Client: What surface does the binder cover?

Consultant: A patch of helices and loops on a uracil-DNA glycosylase superfamily protein from Aminomonas paucivorans, where prolines and tyrosines lie among charged side chains.

Client: Here is the target: MALPDGWQCGGDACPGPGMSLISKEPGTIRVVLISETPPADPGDRYDAPGNPLHLRTTLEAFRDAGLDVGSLEDLRDVGIGCIYAVRCPKPKPAVPREVAEACSRFLEEELERLSEVKAYLLMGDVAIRGFNALAIRTQGTPAVPRGSTYRVRQGAFFYRVARVFPSYLQAGPCFYVEKSKRAMIAQDLREAMLLSGIPLGAGEQGASTGLPAPRPGAVGRPPRGVS

And the starting design, a 92-residue minibinder: NEAEREQNEKLLRQIEEYIKFKFRKRLLRRRRRQGEDEEEVEPEEEELREMGAEFGDDFFDDEEEELEEGGQDFEDYLARQLEFIRRLLRQQ

Consultant: All structures and binding outcomes here are computed predictions, not laboratory measurements.

Client: What about Q14→S, D58→E and E63→K?

Consultant: In helix 1, Q14 hydrogen-bonds to target D44; loop residue D58 meets target D125; in helix 3, E63 hydrogen-bonds to the target's T149 and Y150 backbone. The variant ranks far lower. It cannot be placed reliably, so the cause is unclear, though lysine cannot accept hydrogen bonds as glutamate does.

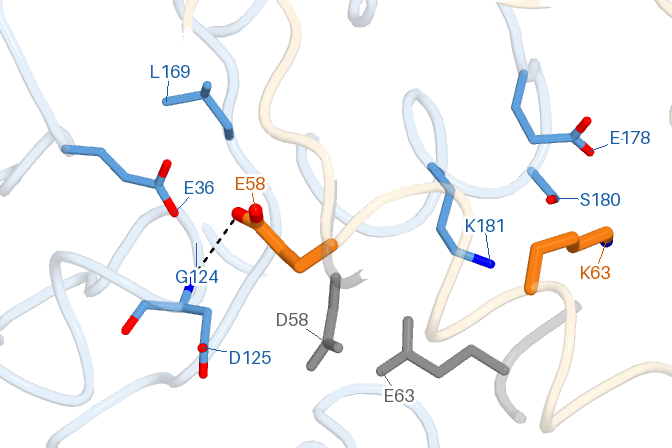
E63→K and D58→E near target D125, E178 and K181, with old side chains gray, new ones orange and target residues blue. These views use one predicted model apiece and draw its polar contacts as dashes; the text counts only contacts that most of the models share.

Client: And Q14→F, A53→Y and F84→Y?

Consultant: Q14 touches target D44 and P173, A53 in helix 2 touches target A94, and F84 in helix 4 has no steady partner. This underperforms in silico. F14 and Y53 both meet target P173, and Y84 reaches target K179. The added rings may crowd out binder Y18 and F55, which leave that proline.

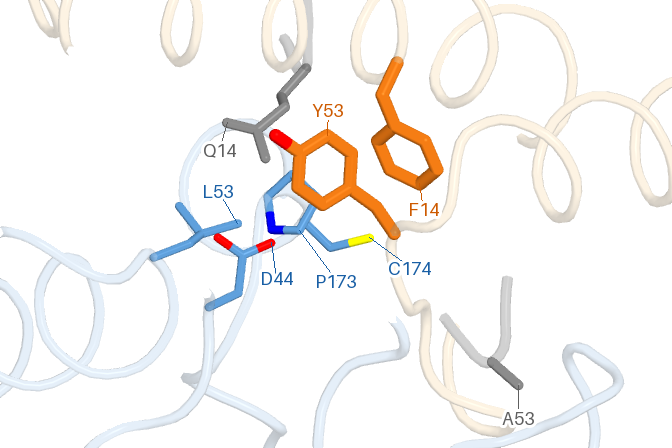
A53→Y and Q14→F with target D44, L53 and P173.

Client: N8→R, E54→K and Q81→D?

Consultant: N8 grazes target R56, E54 rests on target P93, and Q81 is unengaged. These edits are predicted to impair binding. R8 and D81 find no steady partner, while K54 only brushes target K90 and P93. Repulsion between binder R8 and target R56 may contribute.

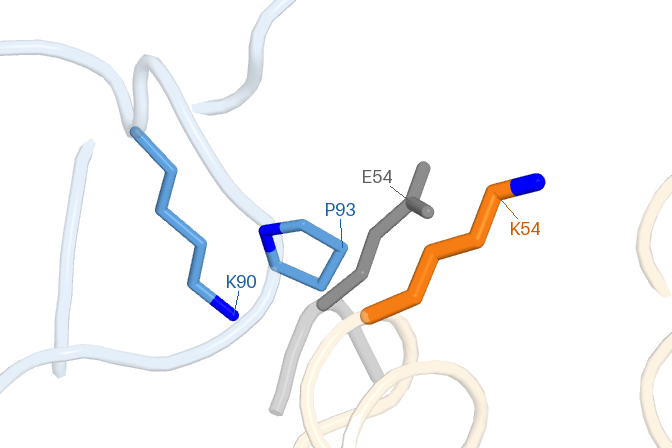
E54→K with target K90 and P93.

Client: How about K22→R with E50→M?

Consultant: K22 forms a salt bridge with target E178, and E50 skims target P93. The ranking is essentially unchanged, so the starting design stays. Arginine keeps the bridge and methionine settles against the proline, but hydrogen bonds lost elsewhere may offset any gain.

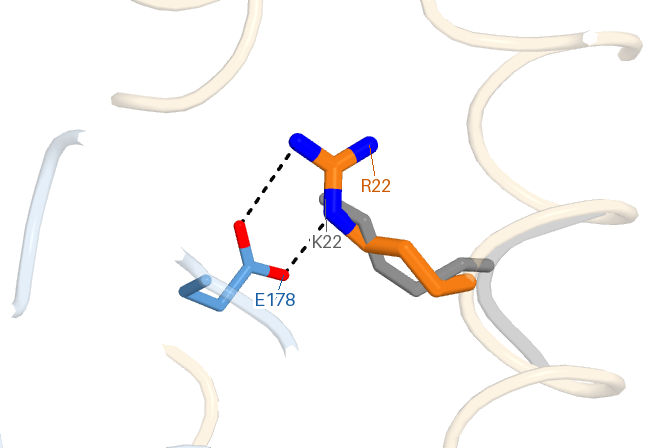
K22→R with target E178.

Client: Q14→E, Y77→M and Q81→F?

Consultant: Q14 bonds to target D44, Y77 in helix 4 lies against target K179, and Q81 is free. The variant ranks lower. E14 puts negative charge beside target D44, M77 moves to target V177, and F81 finds nothing. Repulsion or the missing tyrosine could be responsible.

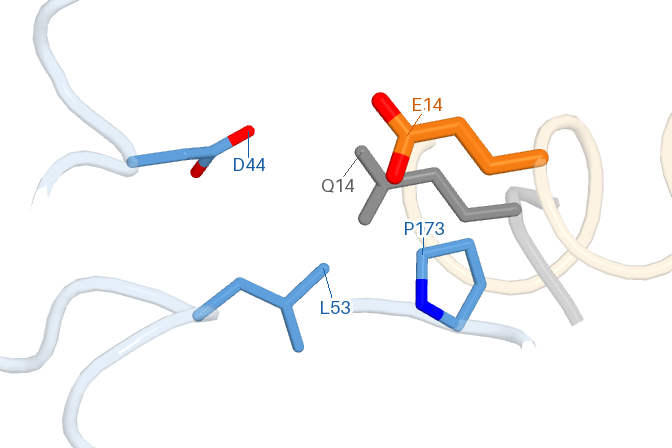
Q14→E with target D44, L53 and P173.

Client: L12→K and E54→W?

Consultant: L12 has no steady target contact, while E54 touches target P93. By the model, this is less likely to bind. K12 stays unengaged and W54 reaches target P96. Its bulk may displace helix 2, since neighboring binder A53 and F55 lose their packing.

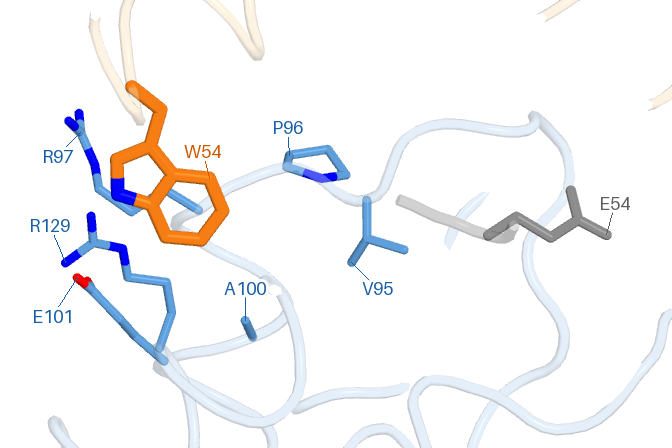
E54→W with target V95, P96 and R97.

Client: What do A3→I, N8→Q and R80→E do?

Consultant: A3 and R80 lack target partners, and N8 only grazes target R56. The variant outperforms in silico and becomes the best design so far. I3 covers target P49, Q8 hydrogen-bonds to target R56, and E80 stays free. Longer side chains plausibly secure the start of helix 1, though no edit is isolated.

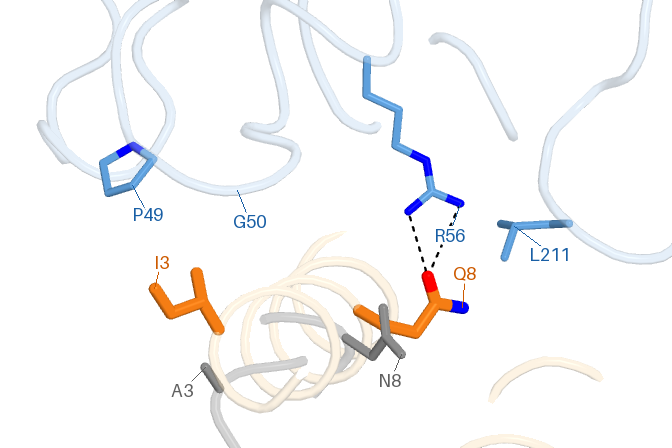
N8→Q and A3→I with target P49, G50 and R56.

Client: From there, L11→W, F55→I and Y77→A?

Consultant: L11 sits against target R56, P173 and Y176; F55 touches target P173; Y77 bonds to the target's V177 backbone. The predicted impairment is large. The binder sits differently, with W11 on target D44 and L53, and I55 and A77 detached. Tryptophan may be too big, and the other two too small.

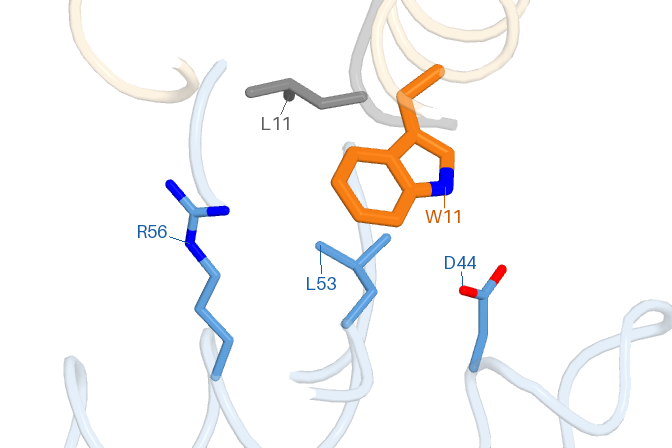
L11→W with target D44, L53 and R56.

Client: D62→Y and E65→L, in helix 3?

Consultant: D62 has no steady partner, and E65 brushes target Y150. This ranks lower. Neither new residue engages the target, yet the binder adopts a different position; the contacts do not explain why.

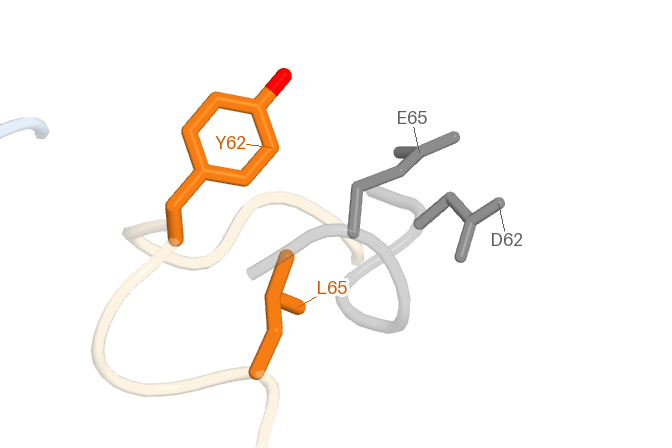
D62→Y and E65→L, with no target residue near enough to draw.

Client: E54→R and E64→Y?

Consultant: E54 rests on target P93, while E64 in helix 3 is unengaged. The pair is predicted to improve binding and is carried forward. R54 only skims target K90 and P93, but Y64 nestles among target Y150, S180, K181 and M184 and hydrogen-bonds to target E178. A ring with a polar tip suits that mixed surface, although either edit could contribute.

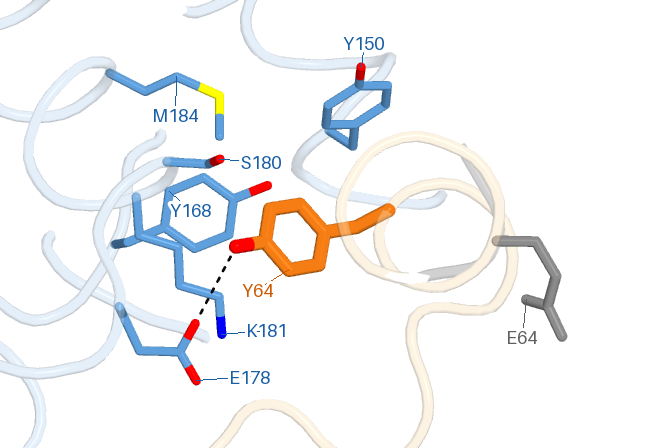
E64→Y with target Y150, E178, S180, K181 and M184.

Client: R54→N, D58→Y and Y64→V?

Consultant: R54 lightly touches target K90 and P93, D58 meets target D125, and Y64 occupies the patch around target M184. The variant underperforms badly in silico. N54 and V64 lose contact, and Y58 merely grazes target K181. Emptying the tyrosine's site is a plausible cause.

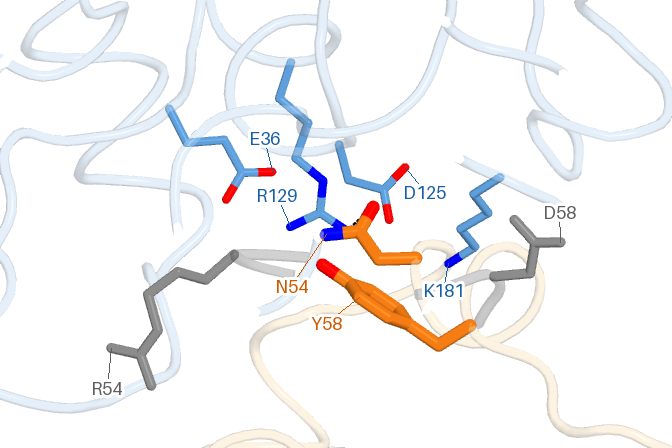
D58→Y and R54→N with target D125, R129 and K181.

Client: What about I15→V, Y18→P and F74→Q?

Consultant: I15 touches target Y176, Y18 spans target C174, V177 and E178, and F74 has no steady target contact. The model makes binding far less likely. V15 shifts to target P173 and V177, P18 keeps only target C174, and Q74 is free. Proline probably distorts helix 1, whose first turns lose contacts.

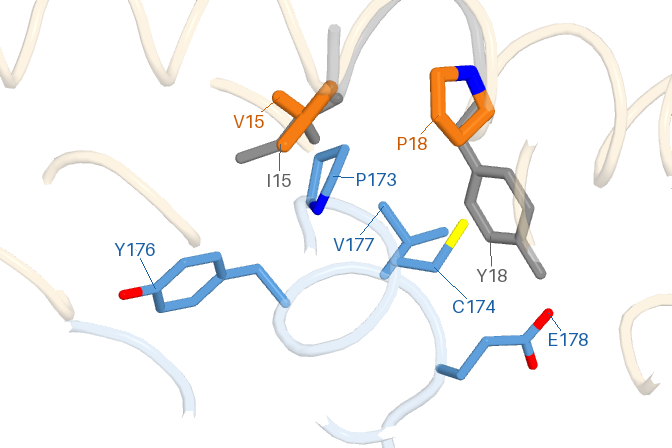
Y18→P and I15→V with target P173, C174, Y176, V177 and E178.

Client: Y77→L and L88→F?

Consultant: Y77 bonds to the target's V177 backbone and leans on target K179; L88 is unengaged. This ranks lower. Neither replacement holds the target, and leucine lacks the hydroxyl and reach that probably make tyrosine useful here.

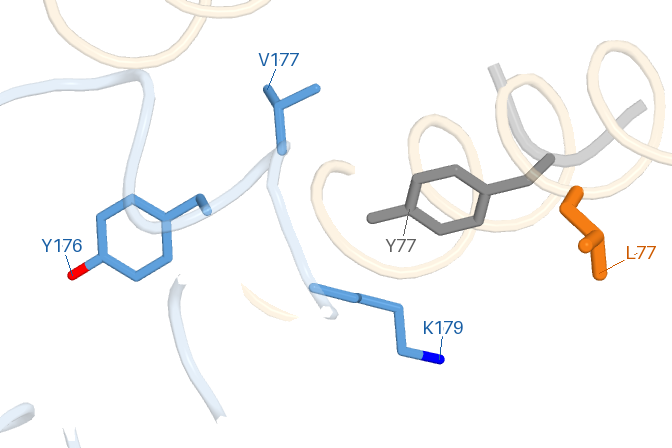
Y77→L with target Y176, V177 and K179.

Client: Q14→E, E65→D and F84→L?

Consultant: Q14 now touches only target P173, E65 is free, and F84 meets target P212. The variant ranks higher, becoming the best design so far. E14 sits near the like-charged target D44, D65 stays free, and L84 moves to target L211. Binder L11, L12 and I15 all gain target P212, perhaps because the smaller leucine makes room. Q14→E also appears in a lower-ranking variant, so its own effect is unresolved.

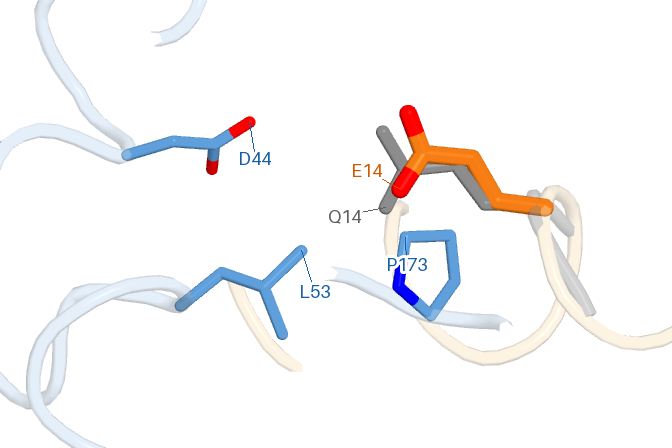
Q14→E with target D44, L53 and P173.

Client: E14→I, D61→H and Q81→H?

Consultant: E14 touches target P173, loop residue D61 hydrogen-bonds to target S148, and Q81 brushes target T209 and L211. These edits are predicted to impair binding severely. I14 keeps the proline contact, H61 only grazes target D125, and H81 is detached. Losing the loop's hydrogen bond and helix 1's hold on target P212 may outweigh any relief from repulsion.

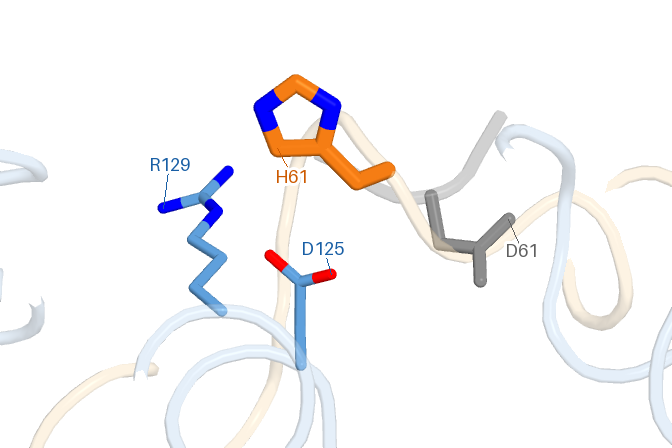
D61→H with target D125 and R129.

Client: E4→K with E69→G?

Consultant: E4 lies on target G50 and N51, and E69 sits near the like-charged target E178. This ranks far lower. K4 keeps only target G50, G69 has no partner, and helix 1 leaves target P212. Glycine may loosen helix 3, and lysine may be unwelcome near target R215.

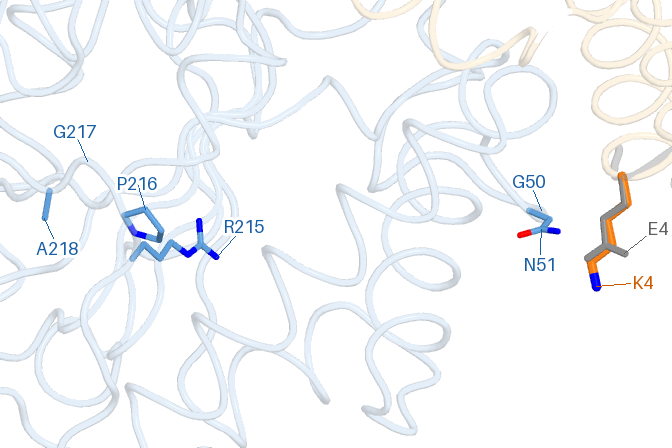
E4→K with target G50, N51 and R215.

Client: Q8→N, D73→S and A79→R?

Consultant: Q8 hydrogen-bonds to target R56 and the target's P212 backbone; D73 and A79 in helix 4 are unengaged. Binding is much less likely, by the model. S73 and R79 stay free, while N8 retains only target R56 and helix 1 loses its packing on target P212. Asparagine may be too short to bridge both partners.

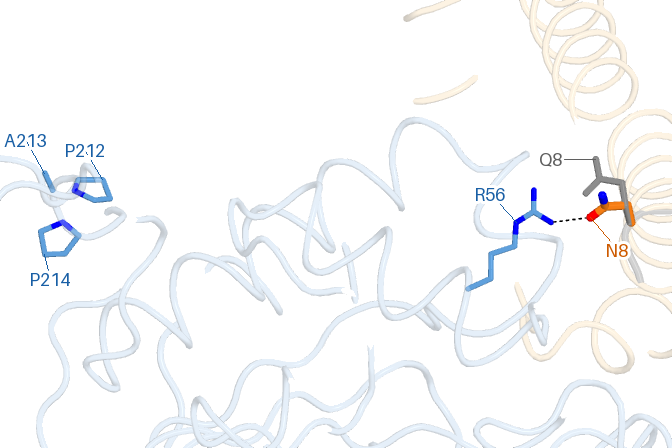
Q8→N with target R56 and P212.

Client: E4→D, I15→L and L84→I?

Consultant: E4 touches target G50 and N51, I15 touches target Y176, L211 and P212, and L84 meets target L211. The variant underperforms by a wide margin in silico. D4 and I84 lose contact, L15 sits on target P173 and Y176, and binder Q7 loses hydrogen bonds to the target's backbone. The chemistry hardly changes, so length and branching probably matter.

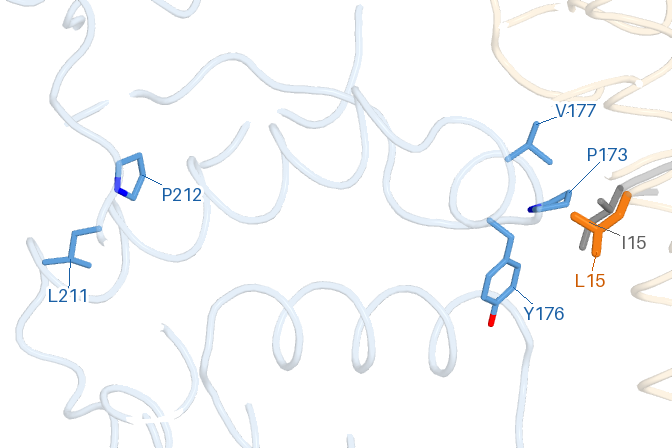
I15→L with target P173, Y176, L211 and P212.

Client: Which design is best overall?

Consultant: The one carrying A3→I, N8→Q, Q14→E, E54→R, E64→Y, E65→D, R80→E and F84→L. It ranks far above the start, with a confidently predicted interface: NEIEREQQEKLLREIEEYIKFKFRKRLLRRRRRQGEDEEEVEPEEEELREMGARFGDDFFDDEYDELEEGGQDFEDYLAEQLELIRRLLRQQ

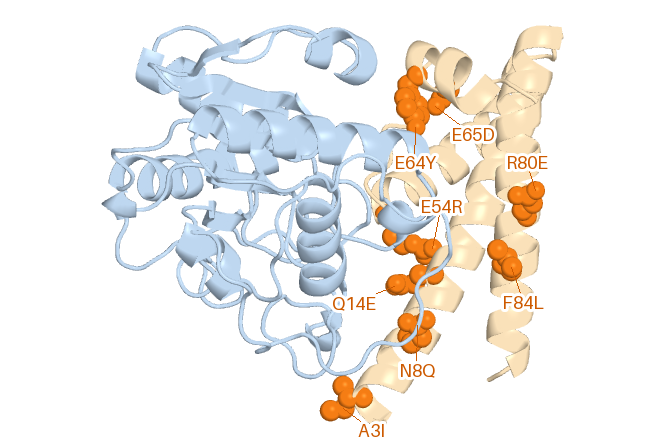
The final complex, with the target pale blue, the binder pale orange and side chains that differ from the start as orange spheres.

Client: So what does this target want from a binder?

Consultant: The predictions favor a closely fitted helix 1, though grouped edits leave individual roles inferred. It offers aliphatic side chains, I3 for target P49 and L11, L12 and I15 for the surface formed by target P173, Y176, L211 and P212. Glutamines at binder 7 and 8 supply hydrogen bonds, Y18 covers target C174 and V177, and positive charges at binder 10 and 22 pair with target D41, D44 and E178.

Elsewhere they favor aromatic F55 on target P173, D61 accepting a hydrogen bond from target S148, Y64 against target Y150 and M184, Y77 bonded to the target's V177 backbone, and L84 on target L211.

They disfavor variants with bulky rings at binder 11, 53 or 54, proline or glycine in the contacting helices, lysine at 4 or 63, shorter side chains at 4 or 8, or no tyrosine at 64 or 77. Even conservative swaps deserve caution where the fit is close.